A binder to this site on thioredoxin has to cover exposed hydrophobic side chains while accommodating the backbone polar groups of the adjoining loops and the charged residues around the rim.

The target sequence is: MKIEILGTGCSKCNKTKEIVEKAVKETGVDAEIIKVEDFDKILGYGVMVTPALVVDGDVKAAGKVPSVDEIKKWIKK

The starting antibody Fv is: VH: QVQLVQSGAEVKKPGASVKVSCKASGYTFTKYFIHWVRQAPGQGLEWMGYILPKYGITKYNEKFKGKATMTSDTSASTAYMELSSLRSDDTAVYYCARLLFMERGLDYWGQGTTVTVSS VL: DIVMTQSPSTLSASVGDRVTITCKASQSDDDYVAWYQQKPGKAPKLLISDGDKLQSGVPSRFSGSGSGTEFTLTISSLQPDDFATYFCQQLEDNIITFGQGTKLEIK

Folding the sequences together gives this model.
């Protein structure tokens, strides 16, 4: 499973990374967590605002910090 | 000076299609999302979707999937929206508007294109 | 989907009045809304972005505030040019949602 966090190091982007790490740890999912900061790659997902969360190529959230529970639902077994 | 100039009013019969154009000038066309917003007579604003011309990426409001097709021609700095299988309830003013990456407001709007669908 | 509900739907007021329009989102949100003014036969005009960022050329009597699920647009001293329809707008999950509009009429 690949989890991509789109953003350029803002406070919301860093918080999103922390919550993703917590969700992965609590679910035990085998996931690669990648931070994507290149603007062209971010725009290539068609995202209008960051932070954004991408799970296996699917944009799950954009412009908000998701809850641990929301992320757990998206990183299915 | 930033401008979005839309094609003129259209009168169509049910079952026809229409293609509205939105020509941009005064800015770098490929750096902005182009959104389409409709307003039926006496009604509010309804978001239809967007195109990101740099990559041809589109997103549609679920309500308009199969109804609207959004395209662009970057060499002409022009966005298009085609509406298919027109019905009388497609009668509305259709606006294009731009959005910069990381902005949350549509800062420049076209003048609107009135599409009237009647027998 | 997020629903943006404006109140009131219609507001009658006099020149010089302080006017407040409220926009409620159906779900909690960390982001600020945008506000638009629309006059009959014209495209909407962006007044405020990011909840409180006044756009260039917009008079300072306009202000925005709020967070979470509730946002307000305030006109501190209503002028004749301010009679129009006002829309709030949210951007979340790569989707734009507008409120249904508030028509501001002369009393």
């Amino acid at each position: 499973m690949k989890i991509e966090i789109l953003g350029t190091g803002c406070s919301k982007c860093n918080k999103t990374k922390e919550i993703v790490e917590k969700a992965v740890k609590e679910t035990g999912v085998d996931a690669e967590i990648i931070k994507v900061e290149d603007f062209d790659k971010i725009l290539g997902y068609g995202v209008m605002v960051t932070p954004a969360l991408v799970v296996d190529g699917d944009v799950k959230a954009a412009g908000k910090v998701p809850s641990v529970d929301e992320i757990k639902k998206w990183i299915k077994k | 000076q930033v401008q979005l100039v839309q094609s003129g009013a259209e009168v169509k019969k049910p079952g026809a299609s229409v293609k509205v154009s939105c020509k941009a000038s005064g800015y770098t066309f490929t750096k902005y999302f182009i959104h389409w917003v409709r307003q039926a007579p006496g009604q509010g604003l309804e978001w239809m979707g967007y195109i990101l011309p740099k990559y041809g990426i589109t997103k549609y409001n679920e309500k308009f999937k199969g109804k609207a097709t959004m395209t662009s021609d970057t060499s002409a700095s022009t966005a298009y929206m085609e509406l298919s299988s027109l019905r009388s309830d497609d009668t509305a003013v259709y606006y294009c508007a731009r959005l910069l990456f990381m902005e949350r407001g549509l800062d420049y709007w076209g003048q609107g294109t009135t599409v009237t669908v009647s027998s | 989907d997020i629903v943006m509900t404006q109140s009131p739907s219609t507001l009658s007021a006099s020149v010089g009045d302080r006017v407040t329009i409220t926009c409620k989102a159906s779900q909690s949100d960390d982001d600020y809304v945008a506000w638009y003014q629309q006059k009959p036969g014209k495209a909407p005009k962006l007044l405020i972005s990011d909840g409180d960022k006044l756009q260039s050329g917009v008079p300072s009597r306009f202000s925005g505030s709020g967070s979470g699920t509730e946002f307000t647009l305030t006109i501190s001293s209503l002028q004749p040019d301010d009679f129009a329809t006002y829309f709030c707008q949210q951007l979340e999950d790569n989707i734009i949602t507008f409120g249904q509009g508030t028509k501001l009429e002369i009393k």

Residues are numbered sequentially along each chain, not by an antibody scheme. All structures and effects on binding described here are computational predictions, not laboratory measurements.

In the starting model, which serves as the first lead, target M48 is surrounded by heavy-chain F33, H35, Y50, L99 and F101 and light-chain L91 and N94. CDR-H2 lies against the target helix bearing D40, L43 and G44, and acidic light-chain residues meet target K12 and K64.

Mutant 1 combines heavy-chain M102→D with light-chain D30→S. The methionine, in CDR-H3, pairs its backbone with that of target M48 and rests on target V49 and T50, while the CDR-L1 aspartate grazes target K12. Under these substitutions, the interface is predicted to become neither stronger nor weaker, and the current lead stands. Heavy-chain D102 keeps the backbone pairing and hydrogen-bonds to target T50, perhaps offsetting the lost contact with V49. Light-chain S30 makes no lasting contact.

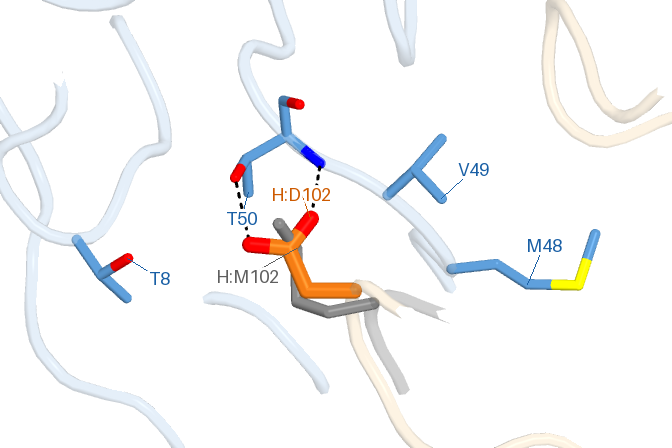
Heavy-chain M102→D is shown with the old side chain in gray, the new one in orange and target T8, M48, V49 and T50 in blue. These views use one predicted model apiece and draw its polar contacts as dashes; some don't hold up in repeat predictions, and the text doesn't count them.

Mutant 2 carries heavy-chain L100→N, at a CDR-H3 position with no persistent target contact. Predicted binding is diminished. The asparagine does not engage the target either, but heavy-chain Y50 and Y55 lose their hydrogen bonds to the target backbone, even as contacts form elsewhere. The effect is probably indirect, with leucine helping to shape the loop.

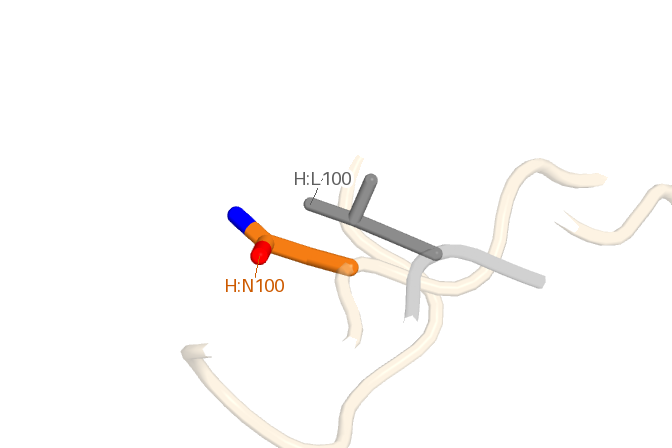
Heavy-chain L100→N is shown, with no target residue near enough to draw.

Mutant 3 joins heavy-chain Y55→R to light-chain L91→A. The CDR-H2 tyrosine hydrogen-bonds to the backbone of target D40 and covers L43 and G44, and the CDR-L3 leucine touches target M48. This variant's affinity is estimated to be lower than that of the current lead. Both new side chains only brush the target. Lost packing is a likely cause, though neither substitution can be blamed individually.

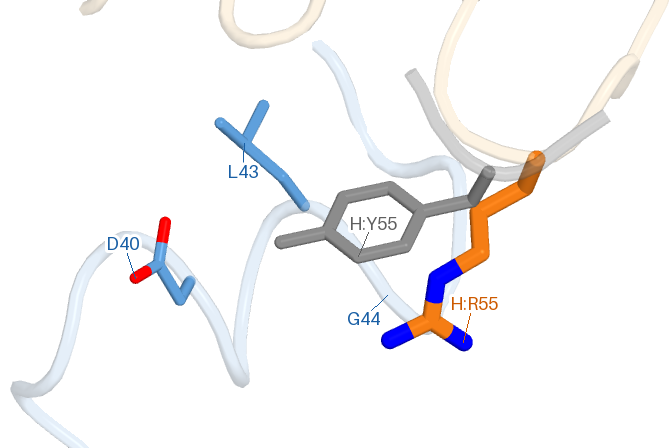
Heavy-chain Y55→R is shown beside target D40, L43 and G44.

Mutant 4, light-chain E92→N, replaces a CDR-L3 glutamate that forms a salt bridge with target K64. The modelled interface is about as strong as before. The asparagine loses the bridge and merely skims target A62, suggesting that this ion pair contributes little net stability.

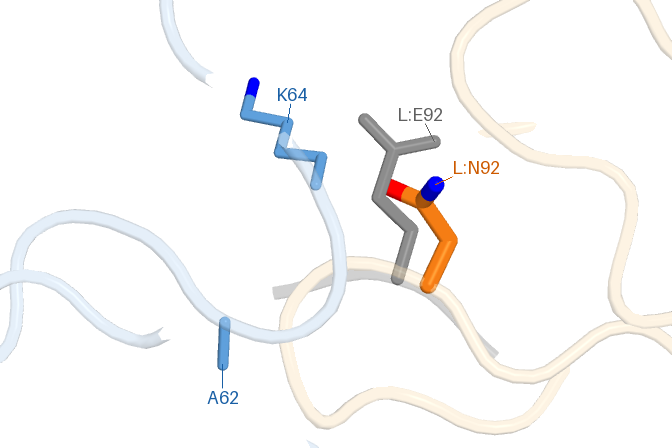
Light-chain E92→N is shown with target A62 and K64.

Mutant 5 carries heavy-chain M102→D alone, again removing the methionine from target V49 and T50. Binding is preserved in the prediction, and the substitution is not adopted. Aspartate retains the backbone bond to target M48 and hydrogen-bonds to both the backbone and side chain of T50, apparently an even exchange of nonpolar for polar contact.

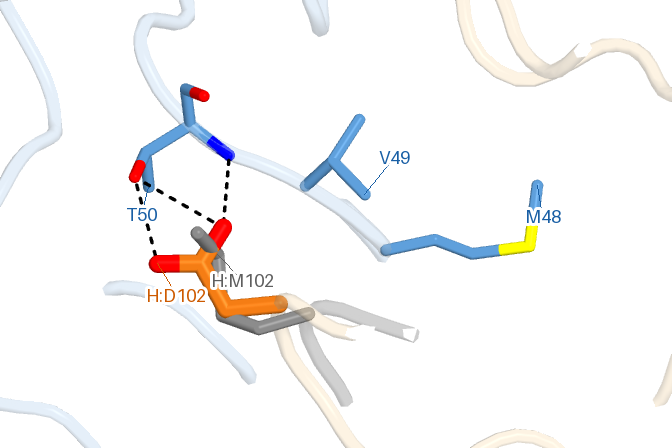
Heavy-chain M102→D is shown with target M48, V49 and T50.

Mutant 6, heavy-chain F33→I, alters a CDR-H1 ring that spans target L43, G46, V47 and M48. Its estimated affinity is far lower than that of the current lead. No reliable bound arrangement emerges, so new contacts cannot be assigned. A shorter, β-branched side chain presumably cannot cover the surface that the flat ring does.

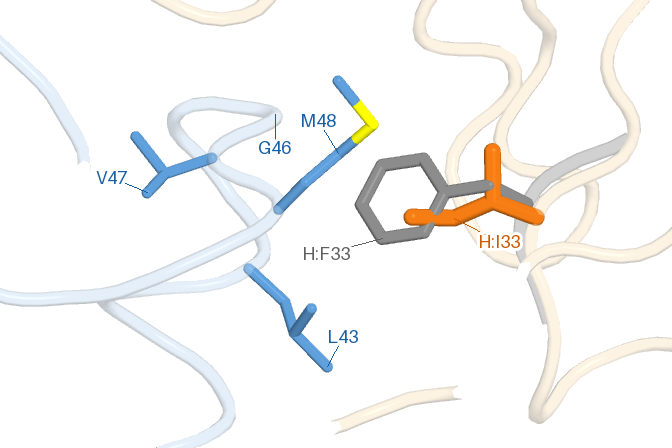
Heavy-chain F33→I is superimposed on the earlier design's pose, with target L43, G46, V47 and M48.

Mutant 7, heavy-chain K54→R, changes the CDR-H2 lysine that pairs with target D40. The interface is expected to be neither stronger nor weaker, and lysine stays. Arginine forms the same salt bridge, so either cation appears to serve.

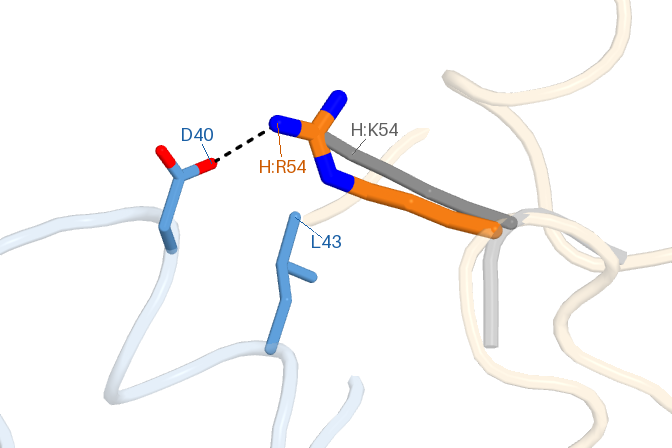
Heavy-chain K54→R is shown near target D40 and L43.

Mutant 8, heavy-chain L52→V, shortens a CDR-H2 side chain lying against target L43. Predicted binding is enhanced, and this mutant becomes the current lead. Valine still meets target L43, while heavy-chain I57 loses contact with target G46, heavy-chain F101 with target L43, and light-chain E92 its salt bridge. These losses do not explain the gain, although the smaller residue may let the surfaces settle more comfortably.

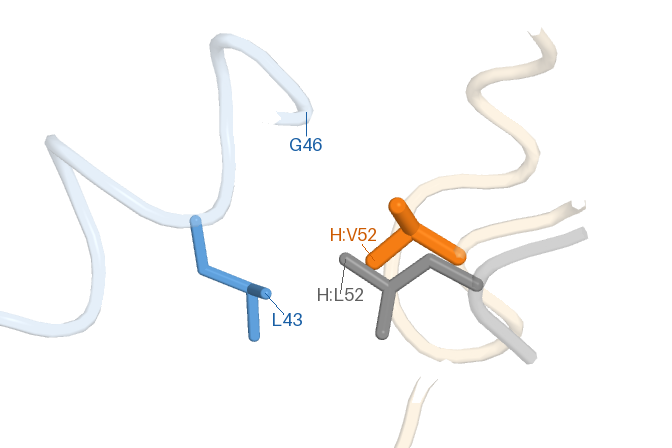
Heavy-chain L52→V is shown with target L43 and G46.

Mutant 9, heavy-chain M102→F, puts a ring where methionine contacts target V49 and T50. Its affinity is estimated to fall below that of the current lead. Phenylalanine keeps the backbone bond and touches target T50 but not V49, and neighboring heavy-chain F101 loses its own contact with target T50. The rigid ring may be too bulky for this spot.

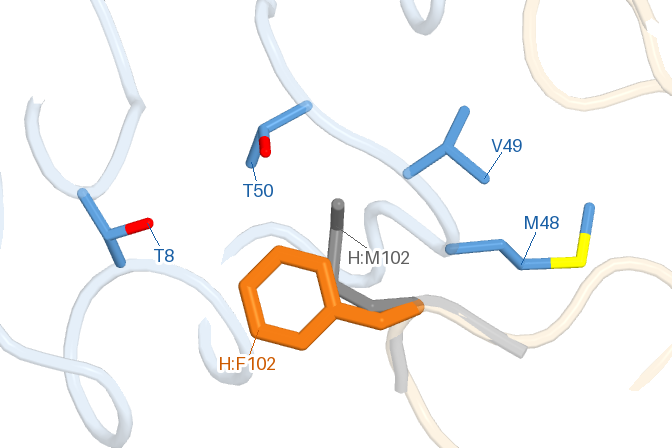
Heavy-chain M102→F is shown with target T8, M48, V49 and T50.

Mutant 10, heavy-chain F33→L, replaces the ring lying across target L43 and G46 through M48. The interface is predicted to weaken. Leucine reaches only target M48, and light-chain D93 loses a hydrogen bond to the backbone of target A62. Taken with the isoleucine result, this suggests that the position needs aromatic breadth as well as hydrophobicity.

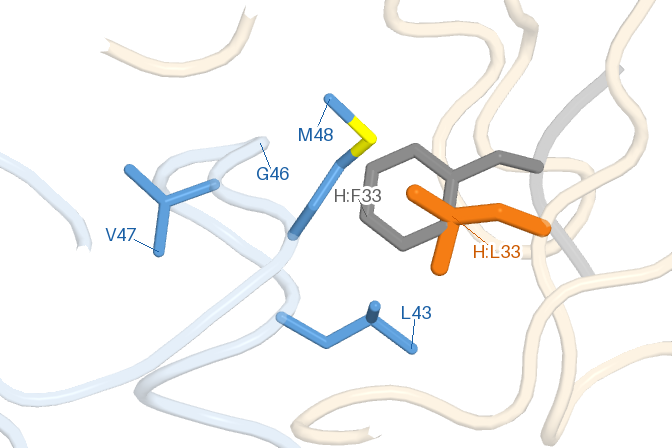
Heavy-chain F33→L is shown against target L43, G46, V47 and M48.

Mutant 11 carries light-chain D30→S alone; in the current lead this aspartate only grazes target G63. Computed binding is preserved, and the lead is unchanged. Serine has no stable target contact, consistent with a peripheral position.

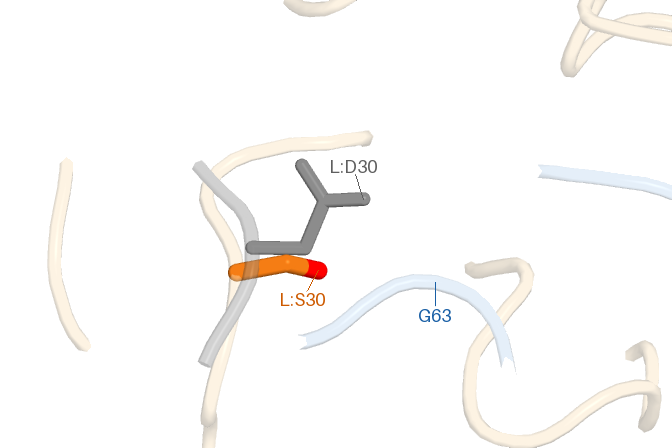
Light-chain D30→S is shown near target G63.

Mutant 12, heavy-chain T30→N, alters a CDR-H1 residue in marginal contact with target L43. Its estimated affinity is close to that of the current lead, which is retained. Asparagine touches the same residue just as lightly, so there is probably little to gain or lose.

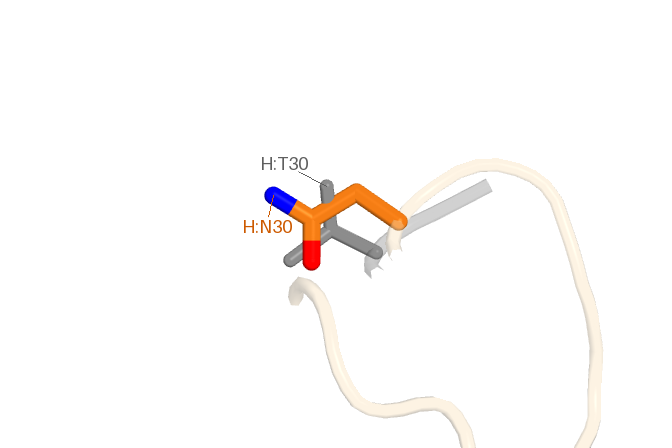
Heavy-chain T30→N is shown without target residues, none being within drawing distance.

Mutant 13, heavy-chain Y50→N, removes a CDR-H2 tyrosine that hydrogen-bonds to the backbone of target G46 and flanks M48. The predicted interface becomes neither stronger nor weaker, and tyrosine is kept. Asparagine loses the bond and scarcely reaches target M48, so the contacts do not account for this tolerance.

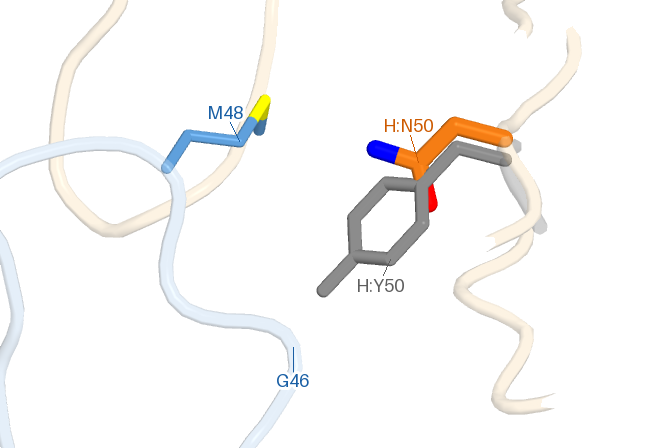
Heavy-chain Y50→N is shown with target G46 and M48.

Mutant 14 combines heavy-chain Y55→W and F101→I. The tyrosine bonds to the backbone of target D40 and covers L43 and G44, while the CDR-H3 phenylalanine sits among target F39, I42, V47, M48 and T50. Modelled binding is diminished. Tryptophan keeps the packing but not the hydrogen bond, and isoleucine no longer reaches target V47 or T50. Either loss could be responsible.

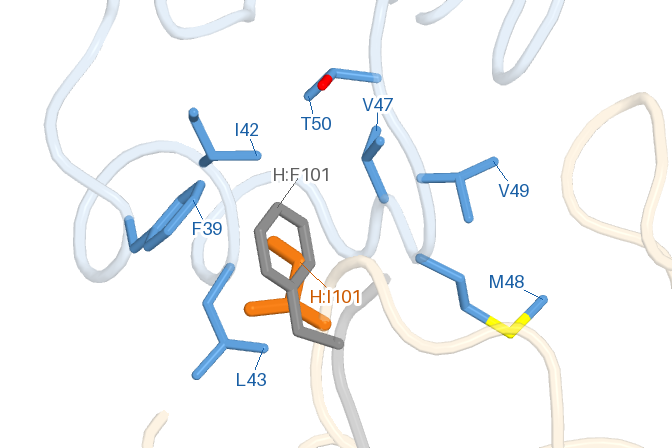
Heavy-chain F101→I is shown among target F39, I42, L43 and V47 through T50.

Mutant 15, heavy-chain M102→V, shortens the side chain resting on target V49 and T50. Its affinity is estimated to be lower than the current lead's. Valine retains the backbone bond and the contact with target V49 but loses T50, and light-chain D93 and N94 lose contacts with target A62. Like phenylalanine, it seems to give up part of methionine's packing without aspartate's compensating hydrogen bonds.

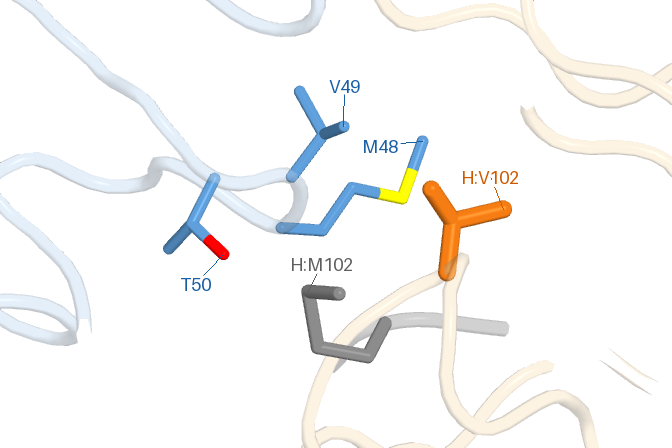
Heavy-chain M102→V is shown with target M48, V49 and T50.

Mutant 16, heavy-chain L99→Y, enlarges a CDR-H3 residue that abuts target M48. The interface is predicted to become stronger, and the substitution joins heavy-chain V52 in the current lead. Tyrosine still presses against target M48 and also hydrogen-bonds to its backbone. Light-chain I96 replaces N94 in packing against that methionine, and heavy-chain F101 gains target V49. Satisfying a backbone polar group while keeping the nonpolar contact plausibly explains the benefit.

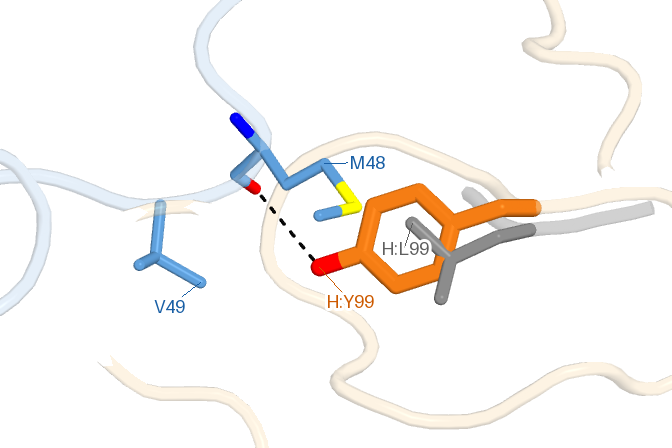
Heavy-chain L99→Y is shown beside target M48 and V49.

Mutant 17 combines heavy-chain Y55→H and F101→Y. The old tyrosine engages the target D40 backbone, L43 and G44, and the phenylalanine contacts target F39, I42 and V47 through T50. Predicted binding is enhanced, and both substitutions are kept. Histidine preserves the packing and hydrogen-bonds to both the backbone and side chain of target D40. The new tyrosine gives up target V47 and V49 but holds its other contacts and adds a hydrogen bond to T50. The added polar contacts probably help, but their contributions cannot be separated.

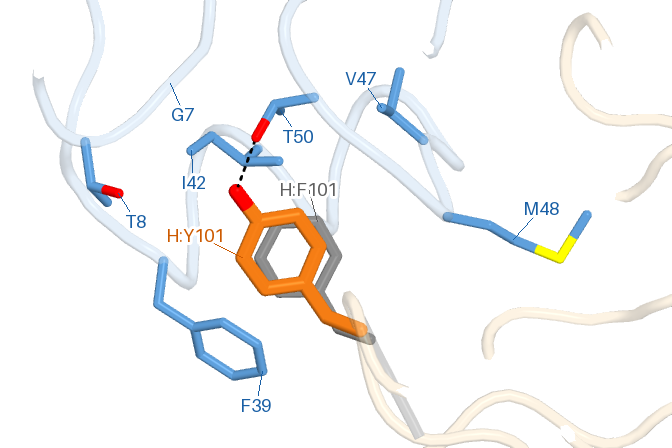
Heavy-chain F101→Y is shown among target G7, T8, F39, I42, V47, M48 and T50.

Mutant 17 is the best design overall, carrying heavy-chain L52→V, Y55→H, L99→Y and F101→Y. It is predicted to bind far better than the starting Fv, and its interface is modelled with confidence.

Its sequence is: VH: QVQLVQSGAEVKKPGASVKVSCKASGYTFTKYFIHWVRQAPGQGLEWMGYIVPKHGITKYNEKFKGKATMTSDTSASTAYMELSSLRSDDTAVYYCARYLYMERGLDYWGQGTTVTVSS VL: DIVMTQSPSTLSASVGDRVTITCKASQSDDDYVAWYQQKPGKAPKLLISDGDKLQSGVPSRFSGSGSGTEFTLTISSLQPDDFATYFCQQLEDNIITFGQGTKLEIK

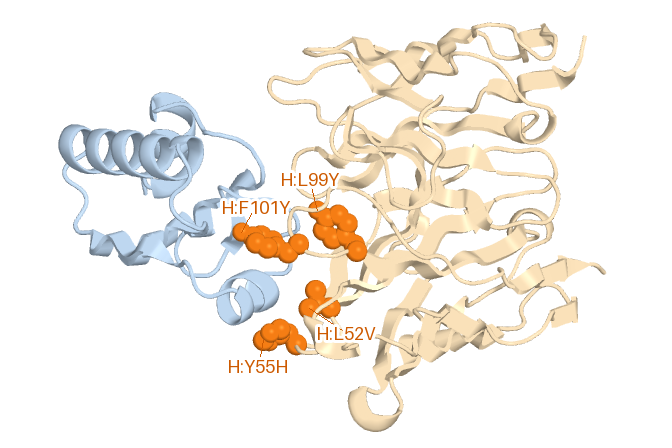
The whole final complex is shown with the target in pale blue, the binder in pale orange and the side chains that differ from the start as orange spheres.

The predictions favor a binder that encloses target M48 and hydrogen-bonds to the backbone around it. The main positions are heavy-chain 33, where phenylalanine spans helix and loop, and heavy-chain 99, where tyrosine supplies both packing and a hydrogen bond. Rings that also form hydrogen bonds are favored as a pair at heavy-chain 55 and 101, with histidine facing target D40 and tyrosine facing target T50. Heavy-chain 52 does better with valine than with leucine, and heavy-chain 102, whose backbone pairs with target M48, accepts flexible methionine or hydrogen-bonding aspartate. Either lysine or arginine suits heavy-chain 54, while heavy-chain 30 and 50 and light-chain 30 and 92 tolerate the substitutions tried.

The predictions disfavor leucine and especially isoleucine at heavy-chain 33, phenylalanine or valine at heavy-chain 102, and asparagine at heavy-chain 100, even though that position makes no lasting target contact. They also disfavor heavy-chain R55 together with light-chain A91, and heavy-chain W55 together with I101, two combinations that give up both packing and the hydrogen bond to the target D40 backbone.